The target is a nucleotidyltransferase domain-containing protein from Paenibacillus.

Target sequence: MSIEESIIRQLSSHTYFNCEKLFIRGSYAFNLQNQYSDFDILVVSDDFIDLDIVTRKRILLKSLGENVEIKVDAICLSQKEYSYIFKISTDDSLNELKEVSL

Starting antibody Fv, numbered sequentially along each chain: VH: QVQLVQSGAEVKKPGSSVKVSCKASGGTDKRLVISWVRQAPGQGLEWMGWILIYYGFPNYAQKFQGRVIITADESSNTAYMELNSLKSEDTAVYYCAKVEYEVSEDPDGPVTSYLDIWGQGTMVTVSS VL: DIVLTQTPLSLPVSLGDQASISCRSSQSLVNSDGNNLLHWYLQKPGQSPKLLIYKASNRASGVPDRFSGSGSGTDFTLKISRVEAEDLGVYFCSQSLQSPVFTFGAGTKLELK

Here is the predicted structure of the unmutated complex.
């Protein structure tokens, strides 16, 4: 099972939060990864409203559990925060995101 | 009022990299955006990219994409700009600037932005 | 690909003169809300740029009222009603219609005769 498939499986359970959108970014989004690459993701959920960045990341990592063996670097956003970033970003920057079906 | 303080001047050899810091203090919030602009000696201003510090999401000017890495440390409200594979024409003063902007609640609504507060600048000299 | 063209590139003055600097855009800078996304910056010798005028005509905080911006669409003007020594330096216009991308004019150097 690929790292991508494992993350999809864990987040689709919605056990710790309702994962509404998942994107892969960075080297793994474009198959440029090496053995030292972090797995970079962007996750959207309104369960993150009123939670600080540290708490959001802790909830995400708990959802992934020990079944994900590589370091995950995550940006965790509410729907409103995601819409805001999308609106103020270049198309080039947004096109570097690979949306993943949950 | 936001204040921006940059790291000190650097002298670099061609082919190396430089990382300039920009610490924001005073009245900062989660929507703080720091832009990077450079100015070669006797030349105009050139936008390089920007970052939302709190979320760590960068945007790059097309010219610098692939050579510049813009990052942030949200706990210290510090943005970083790293420029790789330096050439003599990269000799410039590098500025950070706070982006002031107005974003409509309407998803299709307008965005207005401009650079209101600038750091003191960091001279980077690339020479043999 | 918005191009900003400033004229003149050098503007020699005497203290007390009125000064006028032009910025022309290759495309209209009118946003969907009717605002003109053209901004003016002053870079004094040895200093970082400082915002003077935003959205064509609004003075930034602390900017004296001898500075005024005008124009719309593609043609914009910065005027200084009475030049003081502290006004010397290079003036840049900038557009943000393509936010987050910024572009700048080449600059106009205001200097003593």
């Amino acid at each position: 099972m690929s790292i991508e498939e494992s993350i999809i499986r864990q987040l689709s359970s919605h056990t710790y939060f309702n994962c509404e959108k998942l994107f892969i970014r960075g080297s793994y989004a474009f198959n440029l990864q090496n053995q030292y690459s972090d797995f970079d993701i962007l996750v959207v959920s309104d369960d993150f409203i009123d939670l600080d960045i540290v708490t959001r990341k802790r909830i995400l990592l708990k959802s992934l559990g020990e079944n994900v063996e590589i370091k995950v670097d995550a940006i965790c956003l509410s729907q409103k925060e995601y819409s805001y970033i999308f609106k103020i970003s270049t198309d080039d920057s947004l096109n570097e995101l690979k949306e993943v079906s949950l | 009022q936001v204040q921006l303080v940059q790291s000190g001047a650097e002298v670099k050899k061609p082919g190396s990299s430089v990382k300039v810091s920009c610490k924001a203090s005073g009245g900062t919030d989660k929507r703080l955006v720091i832009s990077w602009v450079r100015q070669a000696p006797g030349q105009g201003l050139e936008w390089m990219g920007w970052i939302l510090i709190y979320y760590g999401f960068p945007n790059y000017a097309q010219k610098f994409q692939g050579r510049v890495i813009i990052t942030a440390d949200e706990s210290s409200n510090t943005a970083y700009m790293e420029l790789n594979s330096l050439k003599s024409e990269d000799t410039a003063v590098y500025y950070c600037a706070k982006v002031e902007y107005e974003v409509s609640e309407d998803p299709d609504g307008p965005v207005t932005s401009y650079l209101d507060i600038w750091g003191q600048g960091t001279m980077v000299t690339v020479s043999s | 690909d918005i191009v900003l063209t400033q004229t003149p590139l050098s503007l020699p003055v005497s203290l007390g003169d009125q000064a006028s600097i032009s910025c022309r855009s290759s495309q209209s800078l009118v946003n969907s809300d009717g605002n003109n996304l053209l901004h003016w910056y002053l870079q004094k010798p040895g200093q970082s740029p400082k915002l003077l005028i935003y959205k064509a005509s609004n003075r930034a905080s602390g900017v004296p009222d001898r500075f005024s911006g005008s124009g719309s669409g593609t043609d914009f003007t910065l005027k200084i009603s009475r030049v003081e020594a502290e006004d010397l330096g290079v003036y840049f216009c900038s557009q943000s219609l393509q936010s987050p991308v910024f572009t700048f004019g080449a600059g106009t150097k205001l200097e003593l005769k």

All structures and binding outcomes here come from computer prediction, not from measurement.

Problem. VH Asn59, in CDR-H2, hydrogen-bonds to the target's Ser89, Thr90 and Ser93. Only substitutions predicted to improve binding make the cut. Does VH Asn59Tyr qualify?

Solution. It doesn't; predicted binding drops sharply, and the model finds no reliable placement for the antibody. A bulky ring probably cannot fit where the small amide meets these polar residues. The starting antibody remains the working design.

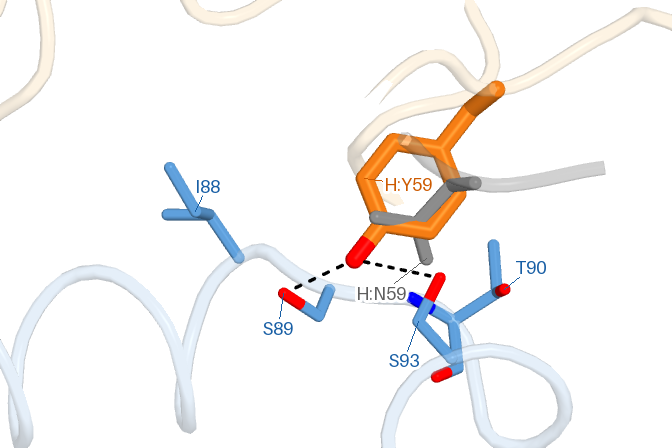
VH Asn59Tyr near target Ser89, Thr90 and Ser93, with the old side chain gray, the new one orange and target residues blue. These views use one predicted model apiece and draw its polar contacts as dashes; the text counts only contacts that most of the models share.

Problem. VH Tyr54, in CDR-H2, rests against target Ile53 and hydrogen-bonds to its backbone. Does VH Tyr54Phe leave predicted binding unchanged?

Solution. No, it goes down, and tyrosine stays. Phenylalanine still touches Ile53 but loses the hydrogen bond, while VH Lys30 comes close to the target's similarly charged Arg56. The hydroxyl seems useful, though that particular bond need not be the reason.

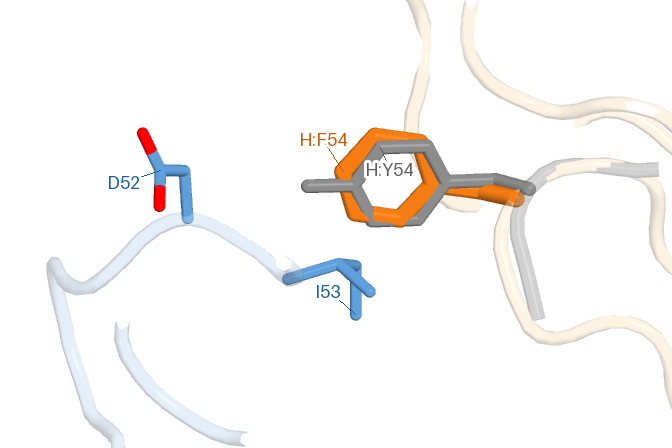
VH Tyr54Phe beside target Asp52 and Ile53.

Problem. VL Pro100, in CDR-L3, lies against target Ser89 and Thr90. If VL Pro100Arg were adopted, would it be worth keeping?

Solution. Yes, predicted binding improves, and it enters the working design. Arginine contacts target Lys87 and Ile88 and hydrogen-bonds to the backbone of Lys87 and Ser89. VH Trp50 also gains contact with Ser89, and VH Ser104 a further hydrogen bond to Lys87. A longer, more flexible side chain may help by reaching the hydrophobic Ile88.

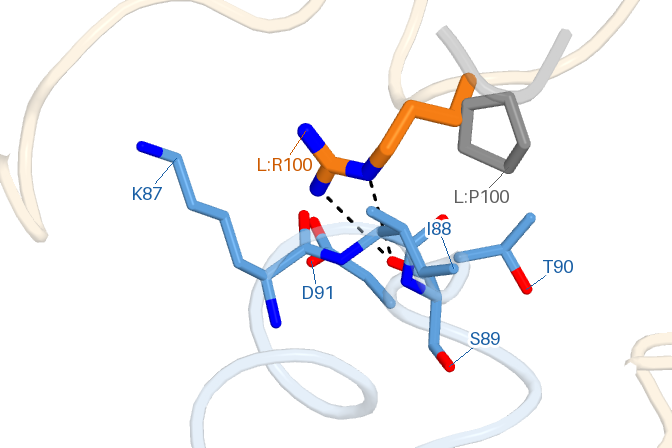
VL Pro100Arg with the target stretch from Lys87 to Asp91.

Problem. In CDR-H3, VH Ser104 and VH Gly109 both hydrogen-bond through their backbones to target Lys87, and the serine adds a side-chain bond. Determine whether predicted binding rises after VH Ser104Gln with VH Gly109Thr.

Solution. No, it falls steeply, with no trustworthy model of the complex, so neither is kept. Glycine permits backbone shapes that threonine resists, and glutamine is longer than serine. Either could disturb the loop around Lys87, but this round cannot separate them.

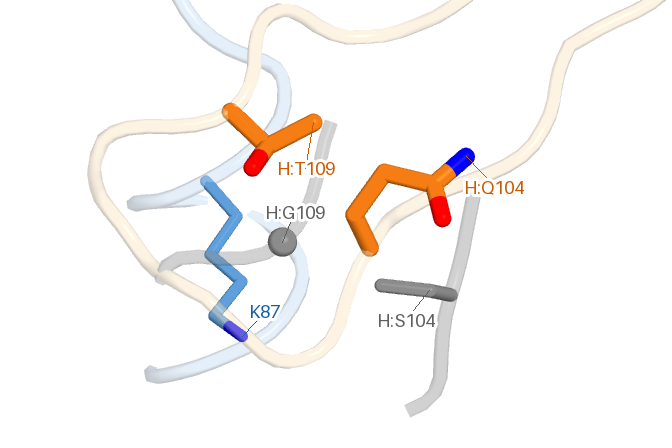
VH Ser104Gln and VH Gly109Thr around target Lys87.

Problem. VH Leu52, in CDR-H2, makes a hydrophobic contact with target Ile85. Does VH Leu52Val qualify as a predicted improvement?

Solution. It doesn't; computed binding is much weaker, the antibody's position becomes uncertain, and leucine stays. Valine is also hydrophobic, but it is shorter and branches nearer the backbone, so it may fail to fill the space against Ile85.

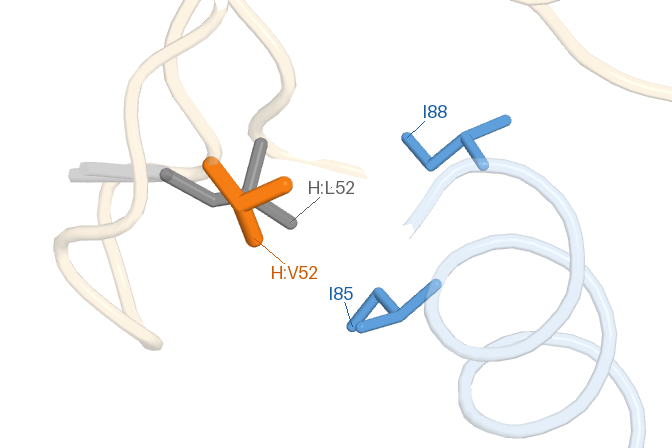
VH Leu52Val near target Ile85 and Ile88.

Problem. VH Tyr54 now simply leans on target Ile53, while VH Asn59 keeps its bonds to Ser89, Thr90 and Ser93. Does VH Tyr54Arg with VH Asn59Leu leave predicted binding unchanged?

Solution. No, it goes far down, no convincing complex emerges, and both are discarded. Leucine's side chain cannot hydrogen-bond, and arginine brings charge to a hydrophobic contact. Either or both could be responsible.

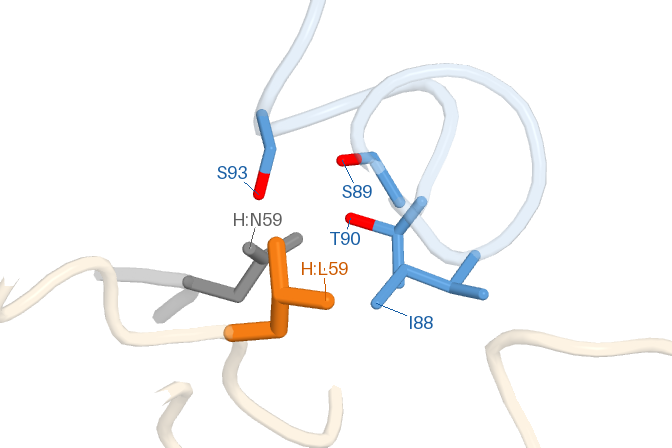
VH Asn59Leu near target Ile88, Ser89, Thr90 and Ser93.

Problem. VH Phe57, in CDR-H2, nestles among target Leu42, Ile75, Ile85 and Leu97, and VH Asn59 bonds to Ser89, Thr90 and Ser93. Would VH Phe57Ser with VH Asn59Gln be worth keeping?

Solution. No, predicted binding declines greatly, and the model cannot settle on an arrangement. Serine would leave the hydrophobic patch largely uncovered, and glutamine's extra carbon could misplace the amide. Their separate effects are unknown, and the working design stands.

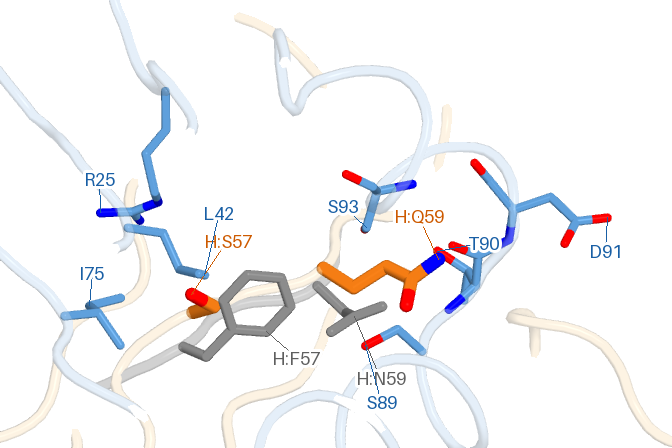
VH Phe57Ser and VH Asn59Gln, laid onto the earlier design's pose, near target Leu42, Ile75, Ser89, Thr90 and Ser93.

Problem. VH Tyr101, in CDR-H3, touches target Ile88 in the working design. Determine whether predicted binding rises after VH Tyr101His.

Solution. Yes, it rises, and histidine is carried forward. It still touches Ile88, while hydrogen bonds from the VH Tyr60 backbone to target Ser93 and from the VH Ser104 side chain to Lys87 disappear. These contacts do not explain the gain, though the smaller ring may fit more easily.

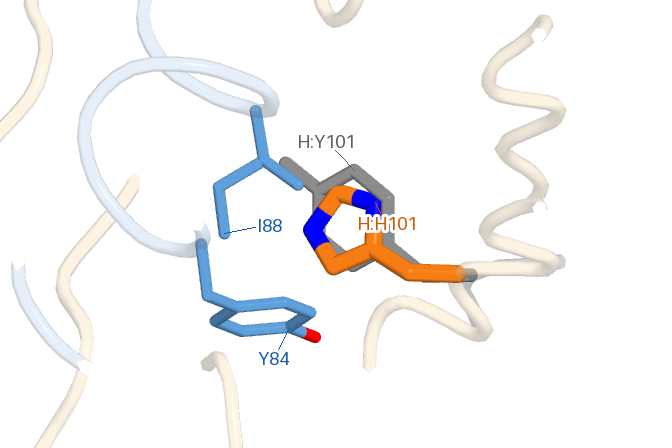
VH Tyr101His beside target Tyr84 and Ile88.

Problem. VH Pro107, in CDR-H3, only grazes target Lys87, and VL Leu37, in CDR-L1, has no consistent target contact. Does VH Pro107Leu with VL Leu37Met qualify as a predicted improvement?

Solution. It qualifies; modelled binding goes up, and both join the working design. VH Leu107 lies against target Ser83, Tyr84 and Lys87 and bonds to Lys87 through its backbone, as VH Ser104 and VH Asp106 lose their backbone bonds to that lysine. VH Tyr60 regains its bond to Ser93, and VL Met37 makes no lasting contact. Better coverage of the target helix is a plausible cause, but neither substitution is tested alone.

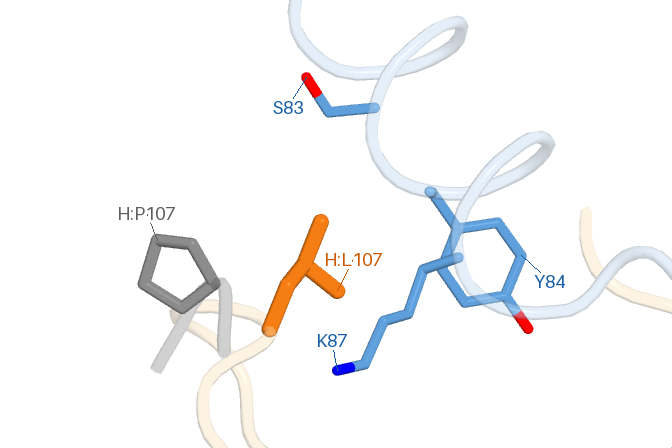
VH Pro107Leu with target Ser83, Tyr84 and Lys87.

Problem. VH Tyr55, in CDR-H2, sits against target Leu77, Glu81 and Ile85 and hydrogen-bonds to Glu81. Does VH Tyr55Pro leave predicted binding unchanged?

Solution. No, it goes down by a wide margin, and tyrosine stays. Proline touches Ile75 and Ile85 but loses Leu77 and Glu81. VH Tyr54 picks up target Ile75, Cys76 and Leu77, while VH Trp50 and VH Asn59 lose Ser89. Removing the large ring and constraining the backbone probably shifts the loop out of its preferred fit.

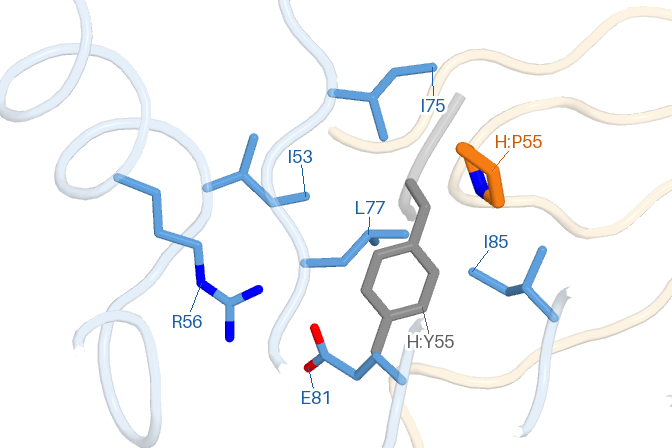
VH Tyr55Pro among target Ile53, Ile75, Leu77, Glu81 and Ile85.

Problem. VL Val30, in CDR-L1, makes no persistent contact with the target. If VL Val30Leu were adopted, would it be worth keeping?

Solution. Not especially; predicted binding barely changes, and valine is retained. Leucine forms no stable contact either, so its extra carbon presumably has nothing on the target to engage.

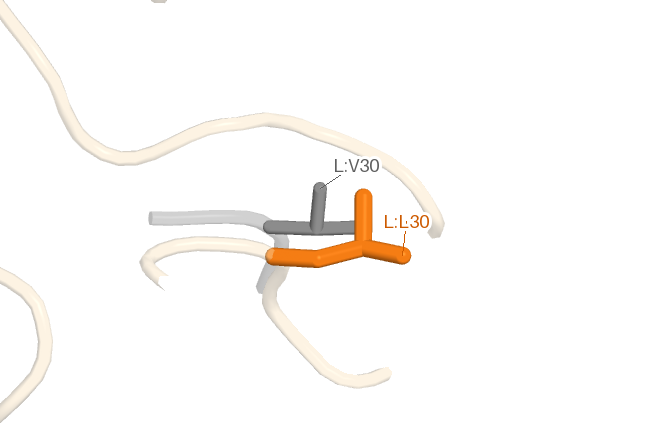
VL Val30Leu, with no target residue close enough to draw.

Problem. In the current working design, VH Tyr54 touches target Ile53 without a hydrogen bond. Determine whether predicted binding rises after VH Tyr54Phe in this setting.

Solution. No, it falls, and tyrosine is kept again. Phenylalanine holds the Ile53 contact, but VH Val103 loses target Tyr84. With no bond to break this time, the local contacts do not explain the preference for tyrosine.

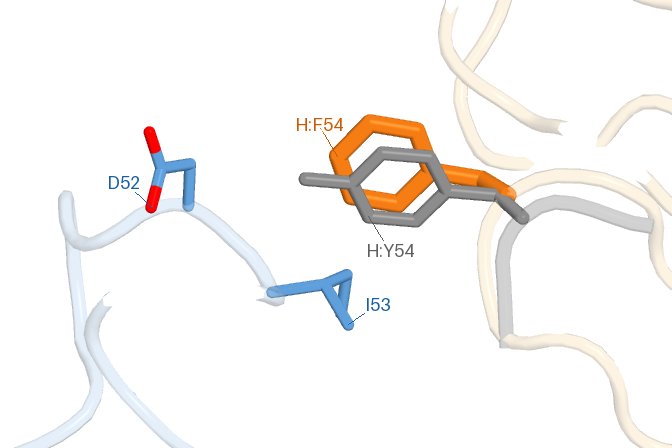
VH Tyr54Phe next to target Asp52 and Ile53.

Problem. VH His101 rests on target Ile88 and now shares its loop with VH Leu107. Does the reversal VH His101Tyr qualify as a predicted improvement?

Solution. It doesn't; expected binding is far weaker, and histidine stays. Tyrosine also touches Ile88, and VH Asp106 recovers its backbone bond to Lys87, but VH Leu107 loses target Tyr84. The larger ring may crowd the loop, consistent with the earlier preference for histidine.

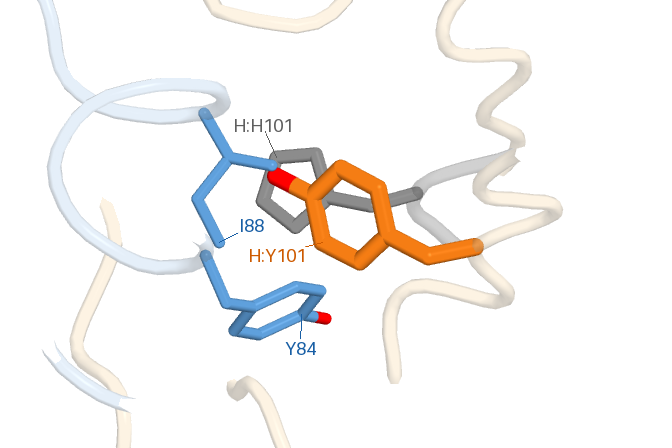
VH His101Tyr beside target Tyr84 and Ile88.

Problem. VH Glu102, in CDR-H3, has no regular target contact. VL Arg100 now touches target Ile88, Ser89 and Thr90, bonds to the Ser89 backbone and forms a salt bridge with Asp91. Does VH Glu102Arg with VL Arg100Leu leave predicted binding unchanged?

Solution. No, it goes up, and both are adopted. VL Leu100 keeps only the Ile88 contact, and VH Arg102 forms no steady one. VH His101 trades Ile88 for a hydrogen bond to target Tyr84, VH Leu52 gains contact with Tyr84, and VL Ser99 bonds to the Ile88 backbone. The salt bridge appears dispensable here, and these adjustments may outweigh it, but neither substitution can be credited alone.

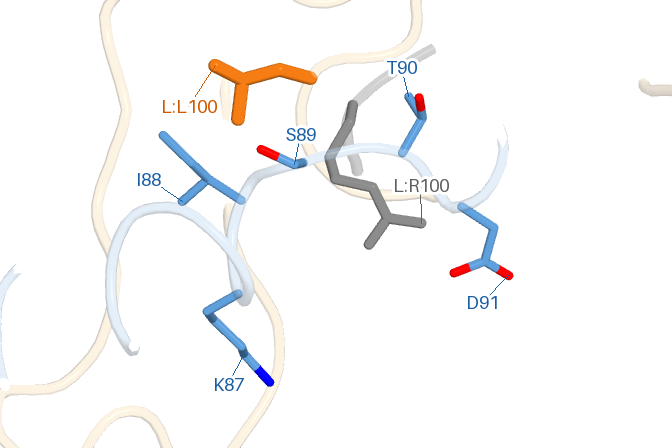
VL Arg100Leu with the target stretch from Lys87 to Asp91.

That round gives the best design overall, with a confidently modelled interface and much better predicted binding than the start. It carries VH Tyr101His, VH Glu102Arg, VH Pro107Leu, VL Leu37Met and VL Pro100Leu.

Final sequence: VH: QVQLVQSGAEVKKPGSSVKVSCKASGGTDKRLVISWVRQAPGQGLEWMGWILIYYGFPNYAQKFQGRVIITADESSNTAYMELNSLKSEDTAVYYCAKVEHRVSEDLDGPVTSYLDIWGQGTMVTVSS VL: DIVLTQTPLSLPVSLGDQASISCRSSQSLVNSDGNNMLHWYLQKPGQSPKLLIYKASNRASGVPDRFSGSGSGTDFTLKISRVEAEDLGVYFCSQSLQSLVFTFGAGTKLELK

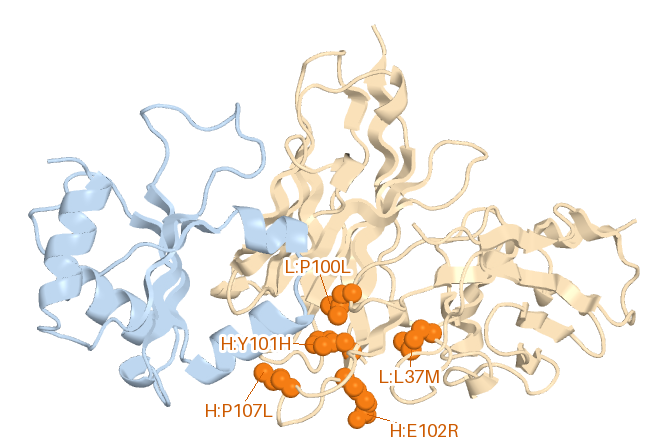
The whole final complex, with the target pale blue, the antibody pale orange and side chains that differ from the start as orange spheres.

The predictions favor keeping CDR-H2 intact. Large hydrophobic side chains at VH Trp50, Leu52 and Phe57 cover the target's Ile85, Ile88 and neighboring nonpolar residues. Tyrosines at VH 54 and 55 meet target Ile53 and Glu81, and the small amide of VH Asn59 bonds to Ser89, Thr90 and Ser93.

Along the target helix bearing Tyr84, Lys87 and Ile88, they favor histidine over tyrosine at VH 101 and backbone hydrogen bonds from CDR-H3 to Lys87. Leucines at VH 107 and VL 100 suit this surface too, though each arrives with a partner substitution. The changes to avoid are shrinking VH Leu52, putting phenylalanine at VH 54 or proline at VH 55, replacing VH Asn59, and enlarging VH Ser104 and Gly109 together.